Designing a nanobody against PqqD

The target is coenzyme PQQ synthesis protein D (PqqD) from Paracoccus, possibly a single domain of it. The site considered here is mostly helical, bordered by strand and loop residues.

Target sequence: MKKDGGYVWIDPDLMQQLIETRDPLYAVGFIVLASYVDDRGRVSCKKAIDGLVAAFSEIDEMQAKALLARFVEAGLATVDDQTIILPGCGTAFIPNQKHKAPGSSSRK

Starting nanobody: EVQLVESGGGLVQAGGSLRLSCAASGSILGTDLIGWYRQAPGKQRVVVASIDDDDTLNYSNSVKGRFTISRDNAKNTVYLQMNSLKPEDTAVYYCWLLTGNFVEYWGQGTQVTVSS

Modelled complex:
Amino acid sequence: MKKDGGYVWIDPDLMQQLIETRDPLYAVGFIVLASYVDDRGRVSCKKAIDGLVAAFSEIDEMQAKALLARFVEAGLATVDDQTIILPGCGTAFIPNQKHKAPGSSSRK
Amino acid sequence: EVQLVESGGGLVQAGGSLRLSCAASGSILGTDLIGWYRQAPGKQRVVVASIDDDDTLNYSNSVKGRFTISRDNAKNTVYLQMNSLKPEDTAVYYCWLLTGNFVEYWGQGTQVTVSS
Repeated sequence: MKKDGGYVWIDPDLMQQLIETRDPLYAVGFIVLASYVDDRGRVSCKKAIDGLVAAFSEIDEMQAKALLARFVEAGLATVDDQTIILPGCGTAFIPNQKHKAPGSSSRK
Repeated sequence: EVQLVESGGGLVQAGGSLRLSCAASGSILGTDLIGWYRQAPGKQRVVVASIDDDDTLNYSNSVKGRFTISRDNAKNTVYLQMNSLKPEDTAVYYCWLLTGNFVEYWGQGTQVTVSS
């Protein structure tokens, strides 16, 4: 999913935690996963797995699932009804002009 | 809670075969993955093979063509048929189950030793 007009955010303490593992696949893998979540930090399990496999030539579906399990064990992710939730991250659209400076649109 | 019990390990000559079994203490239906890791002496535990809930099979590159994973849902058991064994396959083999919520369960491991 492209993020045109938006951004991915990750909690700074979480980012530091990822860096401290000194495991680039783990850290970059989490960032890749975070790039697929919606504005509530949610992504389907299937999309998460497919995204990880697509991003890394050196991992397959089994390794992607094992990586997701590490995120769950570490408390970086939870799962509900085939949906992965990343509480320390999410995506946000940069609002187009309808969310401009409060003075221009806050008459209501 | 799920309990996993491995069996079938042992000593075998290079080129030989072994069949590992992993019995689960409950239904393995609805699990996301069930399969095998191995840990060689002095090395990290690595994924070997798995079966997902729609019977898609996954193998690490080092075992493709030599190992075959299968399961018997009625017995809540997963198998690893290991053919053309090499000394490099010497490791403790762990049964591993991953739930749909990505919670891991591990067996205690079974030793496989391949002599040259």

Residues are numbered sequentially along each chain, not by an antibody scheme. All structures and outcomes here come from computation, not measurement. Each design changes the template, meaning the best binder so far, which is initially the starting nanobody.

The first design changes the binder's CDR3 residue Glu104 to Phe. The starting nanobody has no reliable pose, so its contacts are unknown. The change appears to compromise predicted binding. The variant cannot be placed reliably either, leaving the result uncertain and unexplained.

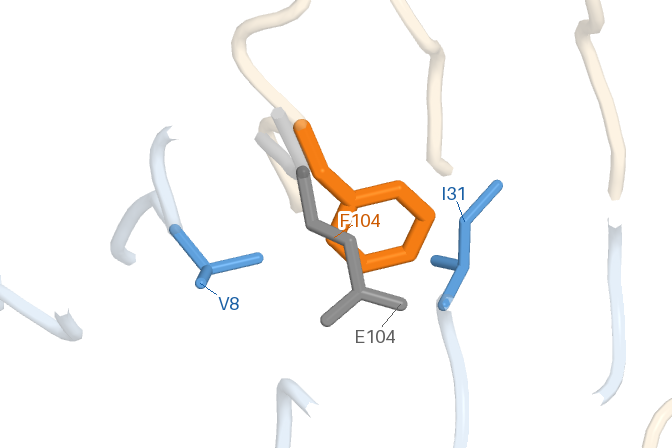
Glu104 to Phe, with the old binder overlaid on the new pose, the old side chain gray, the new one orange, and target Val8 and Ile31 blue. Dashes in these pictures mark polar contacts in a single prediction; the description keeps to bonds found in a majority of the models.

The next design changes Asp32 to Glu in CDR1 and Asn101 to Arg in CDR3, again with no known contacts. In this model, the pair leaves the binder better at binding, and both are kept. A credible pose emerges: Glu32 packs against target Lys65, forming a salt bridge and a backbone hydrogen bond, while Arg101 hydrogen-bonds to the backbone of target Val79. These longer side chains may reach new partners, but their contributions cannot be separated.

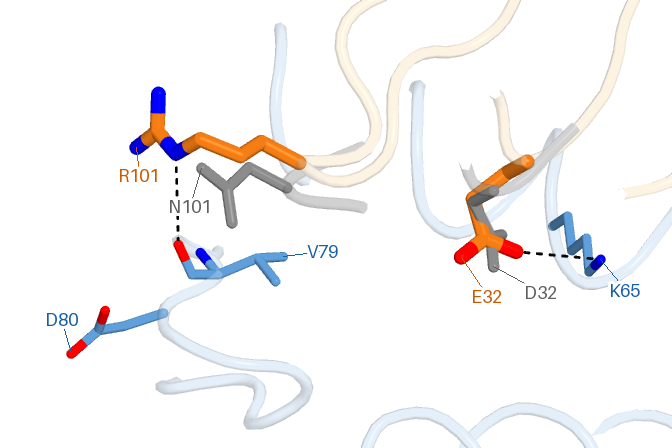
Asp32 to Glu and Asn101 to Arg, with target Lys65, Val79 and Asp80.

Now Glu32, the partner of target Lys65, changes to Tyr, and CDR2's Ser50, which grazes target Met62, changes to His. Compared with the template, this binder shows a large loss of predicted affinity. Its pose becomes unreliable. Losing the charge pair or crowding position 50 could be responsible.

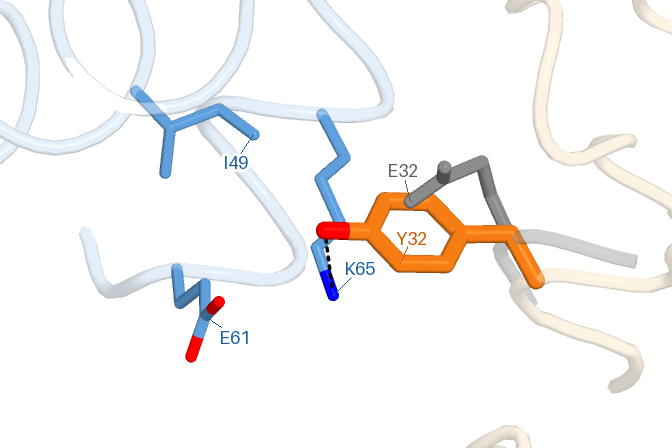
Glu32 to Tyr, with target Ile49, Glu61 and Lys65.

In CDR3, Gly100 changes to Asp and Phe102 to Tyr. The glycine brushes target Val79, and the phenylalanine rests against target Cys45, Lys65, Leu68 and Val79. Once these are introduced, the modelled interaction strengthens, and both join the template. Asp100 lightly touches Val79 and Gln82, and Tyr102 retains the ring's contacts except Cys45, while binder Leu98 loses its packing on target Ala69. These contacts do not explain the gain.

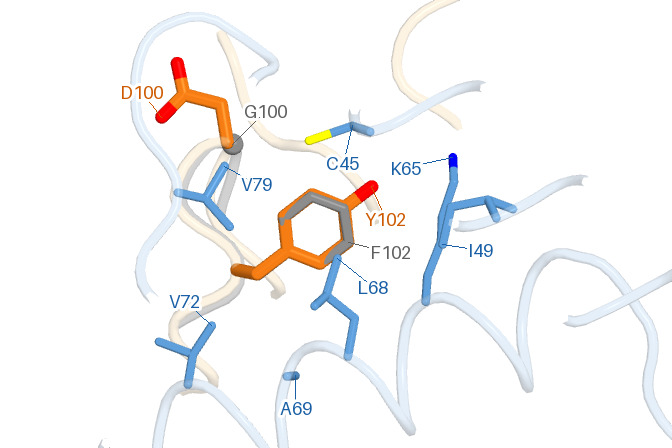
Gly100 to Asp and Phe102 to Tyr, with target residues including Cys45, Lys65, Leu68 and Val79.

Binder Arg101, which now forms a salt bridge with target Asp80, changes to Leu. The change appears to compromise computed binding. Leucine only skims target Val72 and Val79, so it probably gives up a charge pair for little packing in return.

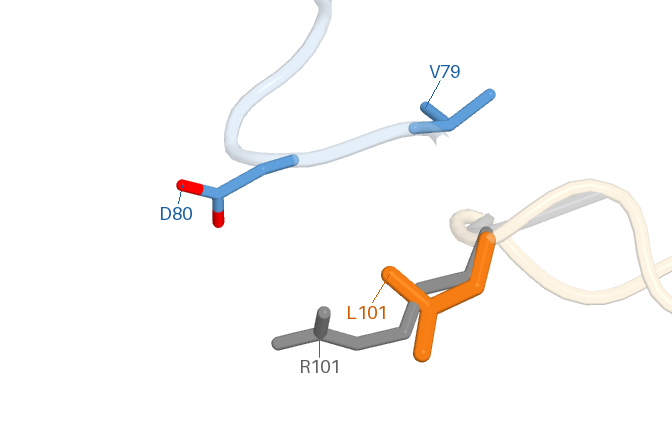
Arg101 to Leu, with target Val79 and Asp80.

Binder Glu104 changes to Ser. The glutamate lies against target Ala69, close to the similarly charged target Glu73. In this model, the change leaves the binder better at binding, and it is kept. Serine scarcely touches Ala69. Elsewhere, binder Ser50 and Asn58 settle onto target Met62 as binder Leu33 leaves it, and binder Trp96 meets target Ala66. Relief of repulsion is plausible, but Phe also removed the charge without helping, so small size may matter too, although that comparison lacked a pose.

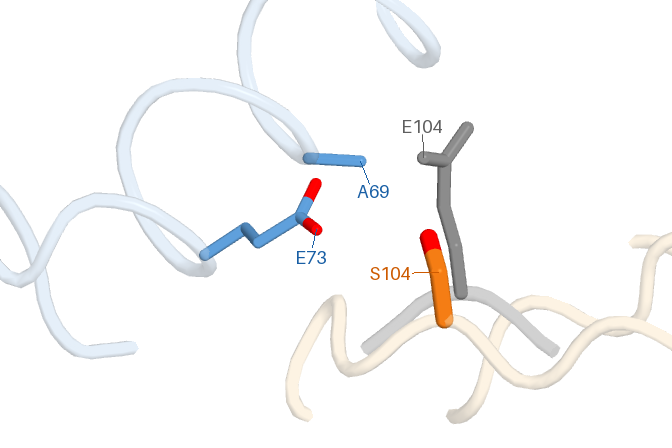
Glu104 to Ser, with target Ala69 and Glu73.

Next, Asp100 changes to Leu and Tyr102 to Glu. The aspartate grazes target Val79 and Gln82, and the tyrosine currently contacts target Cys45, Lys65, Leu68 and Val79. Against the template, predicted affinity drops sharply. No dependable pose remains. Replacing a ring with a charge on a largely nonpolar patch is a likely cause, though Leu100 may contribute.

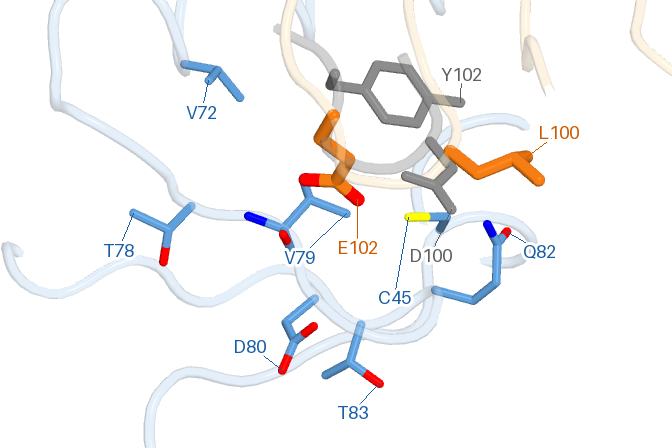
Asp100 to Leu and Tyr102 to Glu, overlaid on the template's pose, with target residues including Cys45, Val79 and Gln82.

Binder Val103, in light contact with target Val72, changes to Ser. With this change, the modelled interaction weakens. Serine makes the same marginal contact, so the cause is unclear. A nonpolar, branched side chain may suit this neighbor or support the loop's shape.

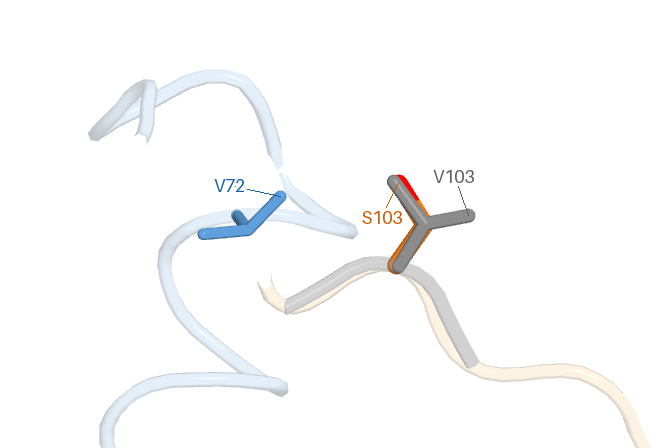
Val103 to Ser, with target Val72.

In CDR2, Tyr59, which brushes target Asp60 and Met62, changes to Phe. Removing the hydroxyl appears to boost predicted binding, and Phe59 is carried forward. Its own contacts are unchanged, but the binder's framework residue Val47 gains packing on target Ala66, while binder Leu33 loses it on target Lys65. The benefit may come indirectly, from how the binder sits.

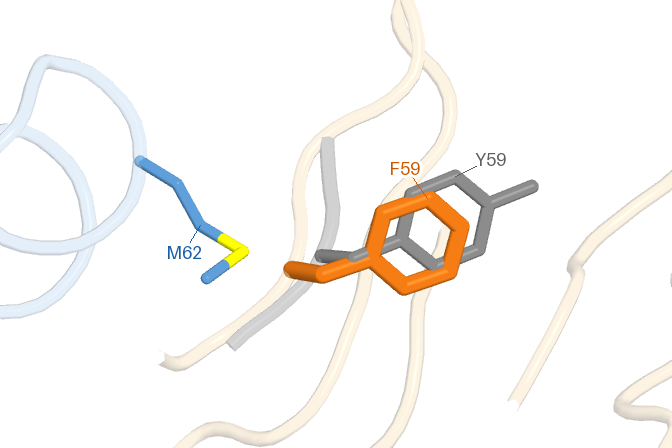
Tyr59 to Phe, with target Met62.

Phe59 then changes to Leu, and Leu98 to Ser. Both touch the target only lightly, Phe59 at Asp60 and Met62, and Leu98 at Lys65 and Ala69. In this model, the pair leaves the binder much worse at binding. The pose is no longer trustworthy. Either residue may support the binding surface more than its slight contacts suggest.

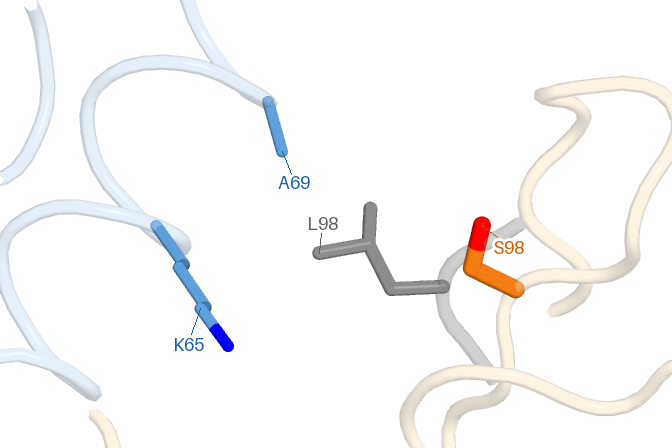
Leu98 to Ser, overlaid on the template's pose, with target Lys65 and Ala69.

Binder Ser50, nestled against target Met62, changes to Leu, and Asp52, salt-bridged to target Lys65, changes to Glu. Relative to the template, the binder shows a large loss of predicted affinity. Leu50 still meets Met62, but Glu52 only grazes Lys65. Binder Leu33 regains Lys65, while Val47 comes away from target Met62 and Ala66. Bulk at position 50 may push the surfaces apart, consistent with the His variant, though neither was tested alone.

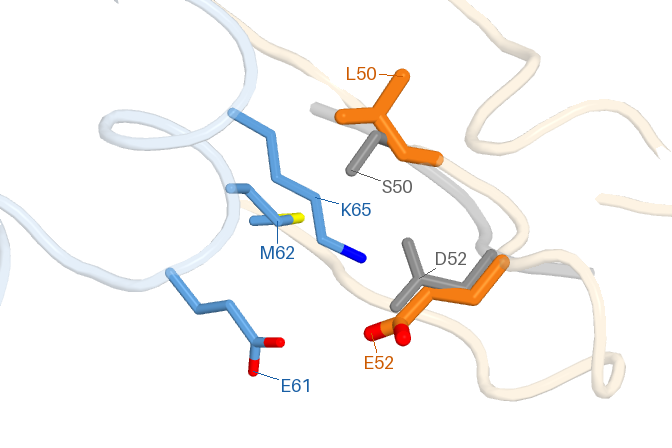
Ser50 to Leu and Asp52 to Glu, with target Glu61, Met62 and Lys65.

Also in CDR2, Leu57 changes to Thr and Asn58 to Ser. The leucine has no lasting target contact, and the asparagine leans on target Met62. Once both are introduced, the computed interaction strengthens, and they enter the template. Thr57 stays clear of the target, Ser58 keeps Met62, and binder Leu33 packs against target Lys65. Smaller side chains may ease the fit. Binder Asp52 loses its salt bridge to Lys65, which suggests that this pairing is dispensable.

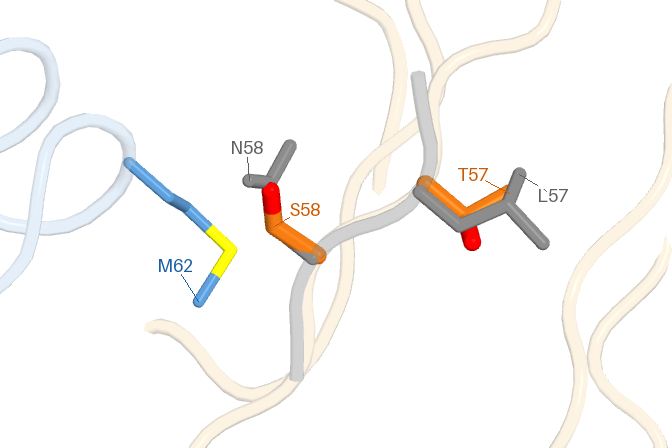
Leu57 to Thr and Asn58 to Ser, with target Met62.

Binder Val103, still grazing target Val72, changes to Ile. The change appears neutral for predicted binding, so valine stays. Isoleucine touches Val72 just as lightly. Together with the Ser result, this suggests that a branched, nonpolar residue suffices and extra length adds nothing.

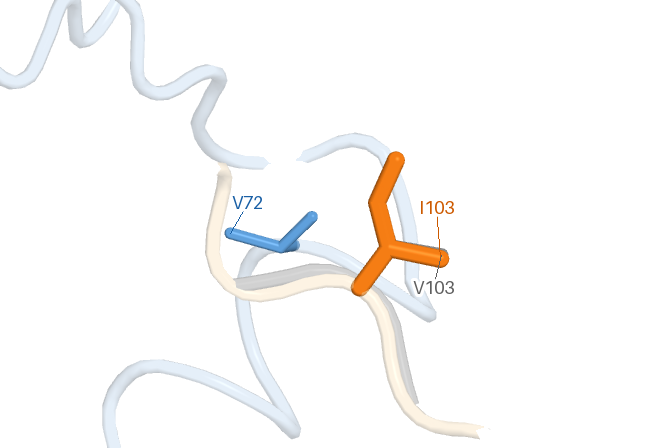
Val103 to Ile, with target Val72.

In CDR1, Leu33, which lies against target Lys65, changes to Asn. In this model, the binder becomes far worse at binding. Asn33 hydrogen-bonds to Lys65, but binder Val47 loses its packing on target Gln63 and Ala66. The new bond apparently cannot replace leucine's nonpolar fit.

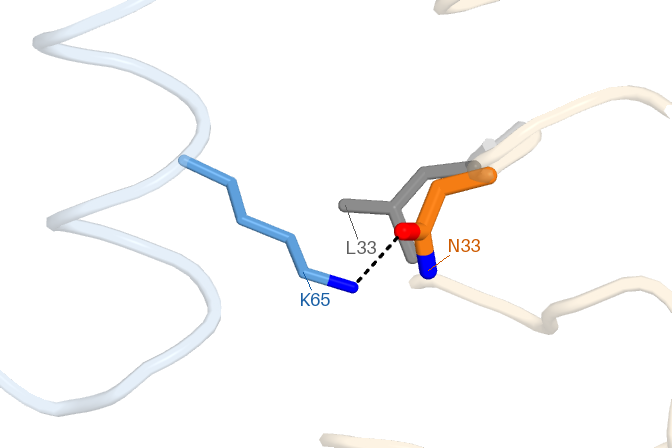
Leu33 to Asn, with target Lys65.

The same Leu33, packed against target Lys65, changes to Glu. Compared with the template, predicted affinity falls steeply. Glu33 keeps the packing and adds a salt bridge, yet binder Val47 loses target Ala66 and binder Leu98 loses target Ala69. An attractive charge pair may be outweighed by the packing it disturbs nearby.

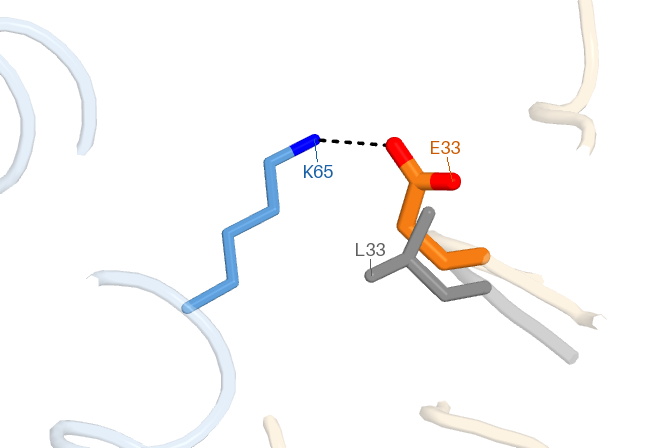
Leu33 to Glu, with target Lys65.

Leu33 and Leu98, resting on target Lys65 and Ala69 respectively, both change to Phe. With both rings introduced, the modelled interaction weakens greatly. Phe33 shifts to target Met62, and Phe98 spans target Lys65, Ala66 and Ala69. Binder Trp96 gains target Ala69 and Trp106 gains target Glu73, but Glu32 stops packing on Lys65 and Arg101 loses its salt bridge to target Asp80. The added bulk probably displaces the binder, with neither ring singled out.

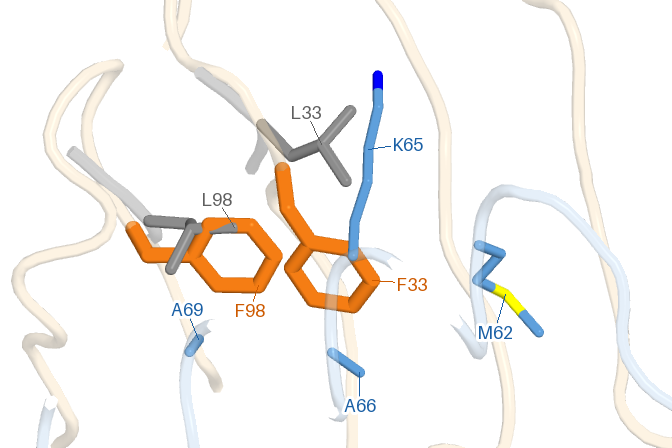
Leu33 to Phe and Leu98 to Phe, with target Met62, Lys65, Ala66 and Ala69.

The best design overall is the one that introduced Thr57 and Ser58, and it also carries Glu32, Phe59, Asp100, Arg101, Tyr102 and Ser104. It has a confidently modelled interface and far better predicted binding than the starting nanobody.

Final nanobody: EVQLVESGGGLVQAGGSLRLSCAASGSILGTELIGWYRQAPGKQRVVVASIDDDDTTSFSNSVKGRFTISRDNAKNTVYLQMNSLKPEDTAVYYCWLLTDRYVSYWGQGTQVTVSS

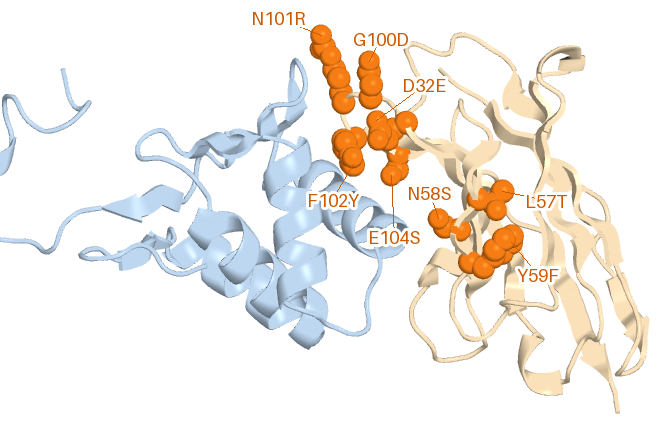
The final complex, with the target pale blue, the binder pale orange, and side chains that differ from the start as orange spheres.

The predictions favor a close fit along the target's Met62 to Ala69 helix, supported by charge pairs. On the binder, that means acidic Glu32 and nonpolar Leu33 at target Lys65, basic Arg101 at target Asp80, and an aromatic ring at 102 against target Lys65, Leu68 and Val79. Small serines at 50 and 58 accommodate target Met62, while binder Val47, Trp96 and Leu98 provide nonpolar cover for target Ala66 and Ala69. Phe is preferred to Tyr at 59, Val or Ile suits 103, and small, uncharged Ser suits 104 near target Glu73.

The predictions argue against polar replacements at 33 or 103, removing the positive charge at 101, and keeping an acid at 104. Evidence from paired changes also cautions against bulk at 50, rings at 33 and 98, and charge at 102. On this surface, a new hydrogen bond or salt bridge seems a poor trade when it costs the surrounding packing.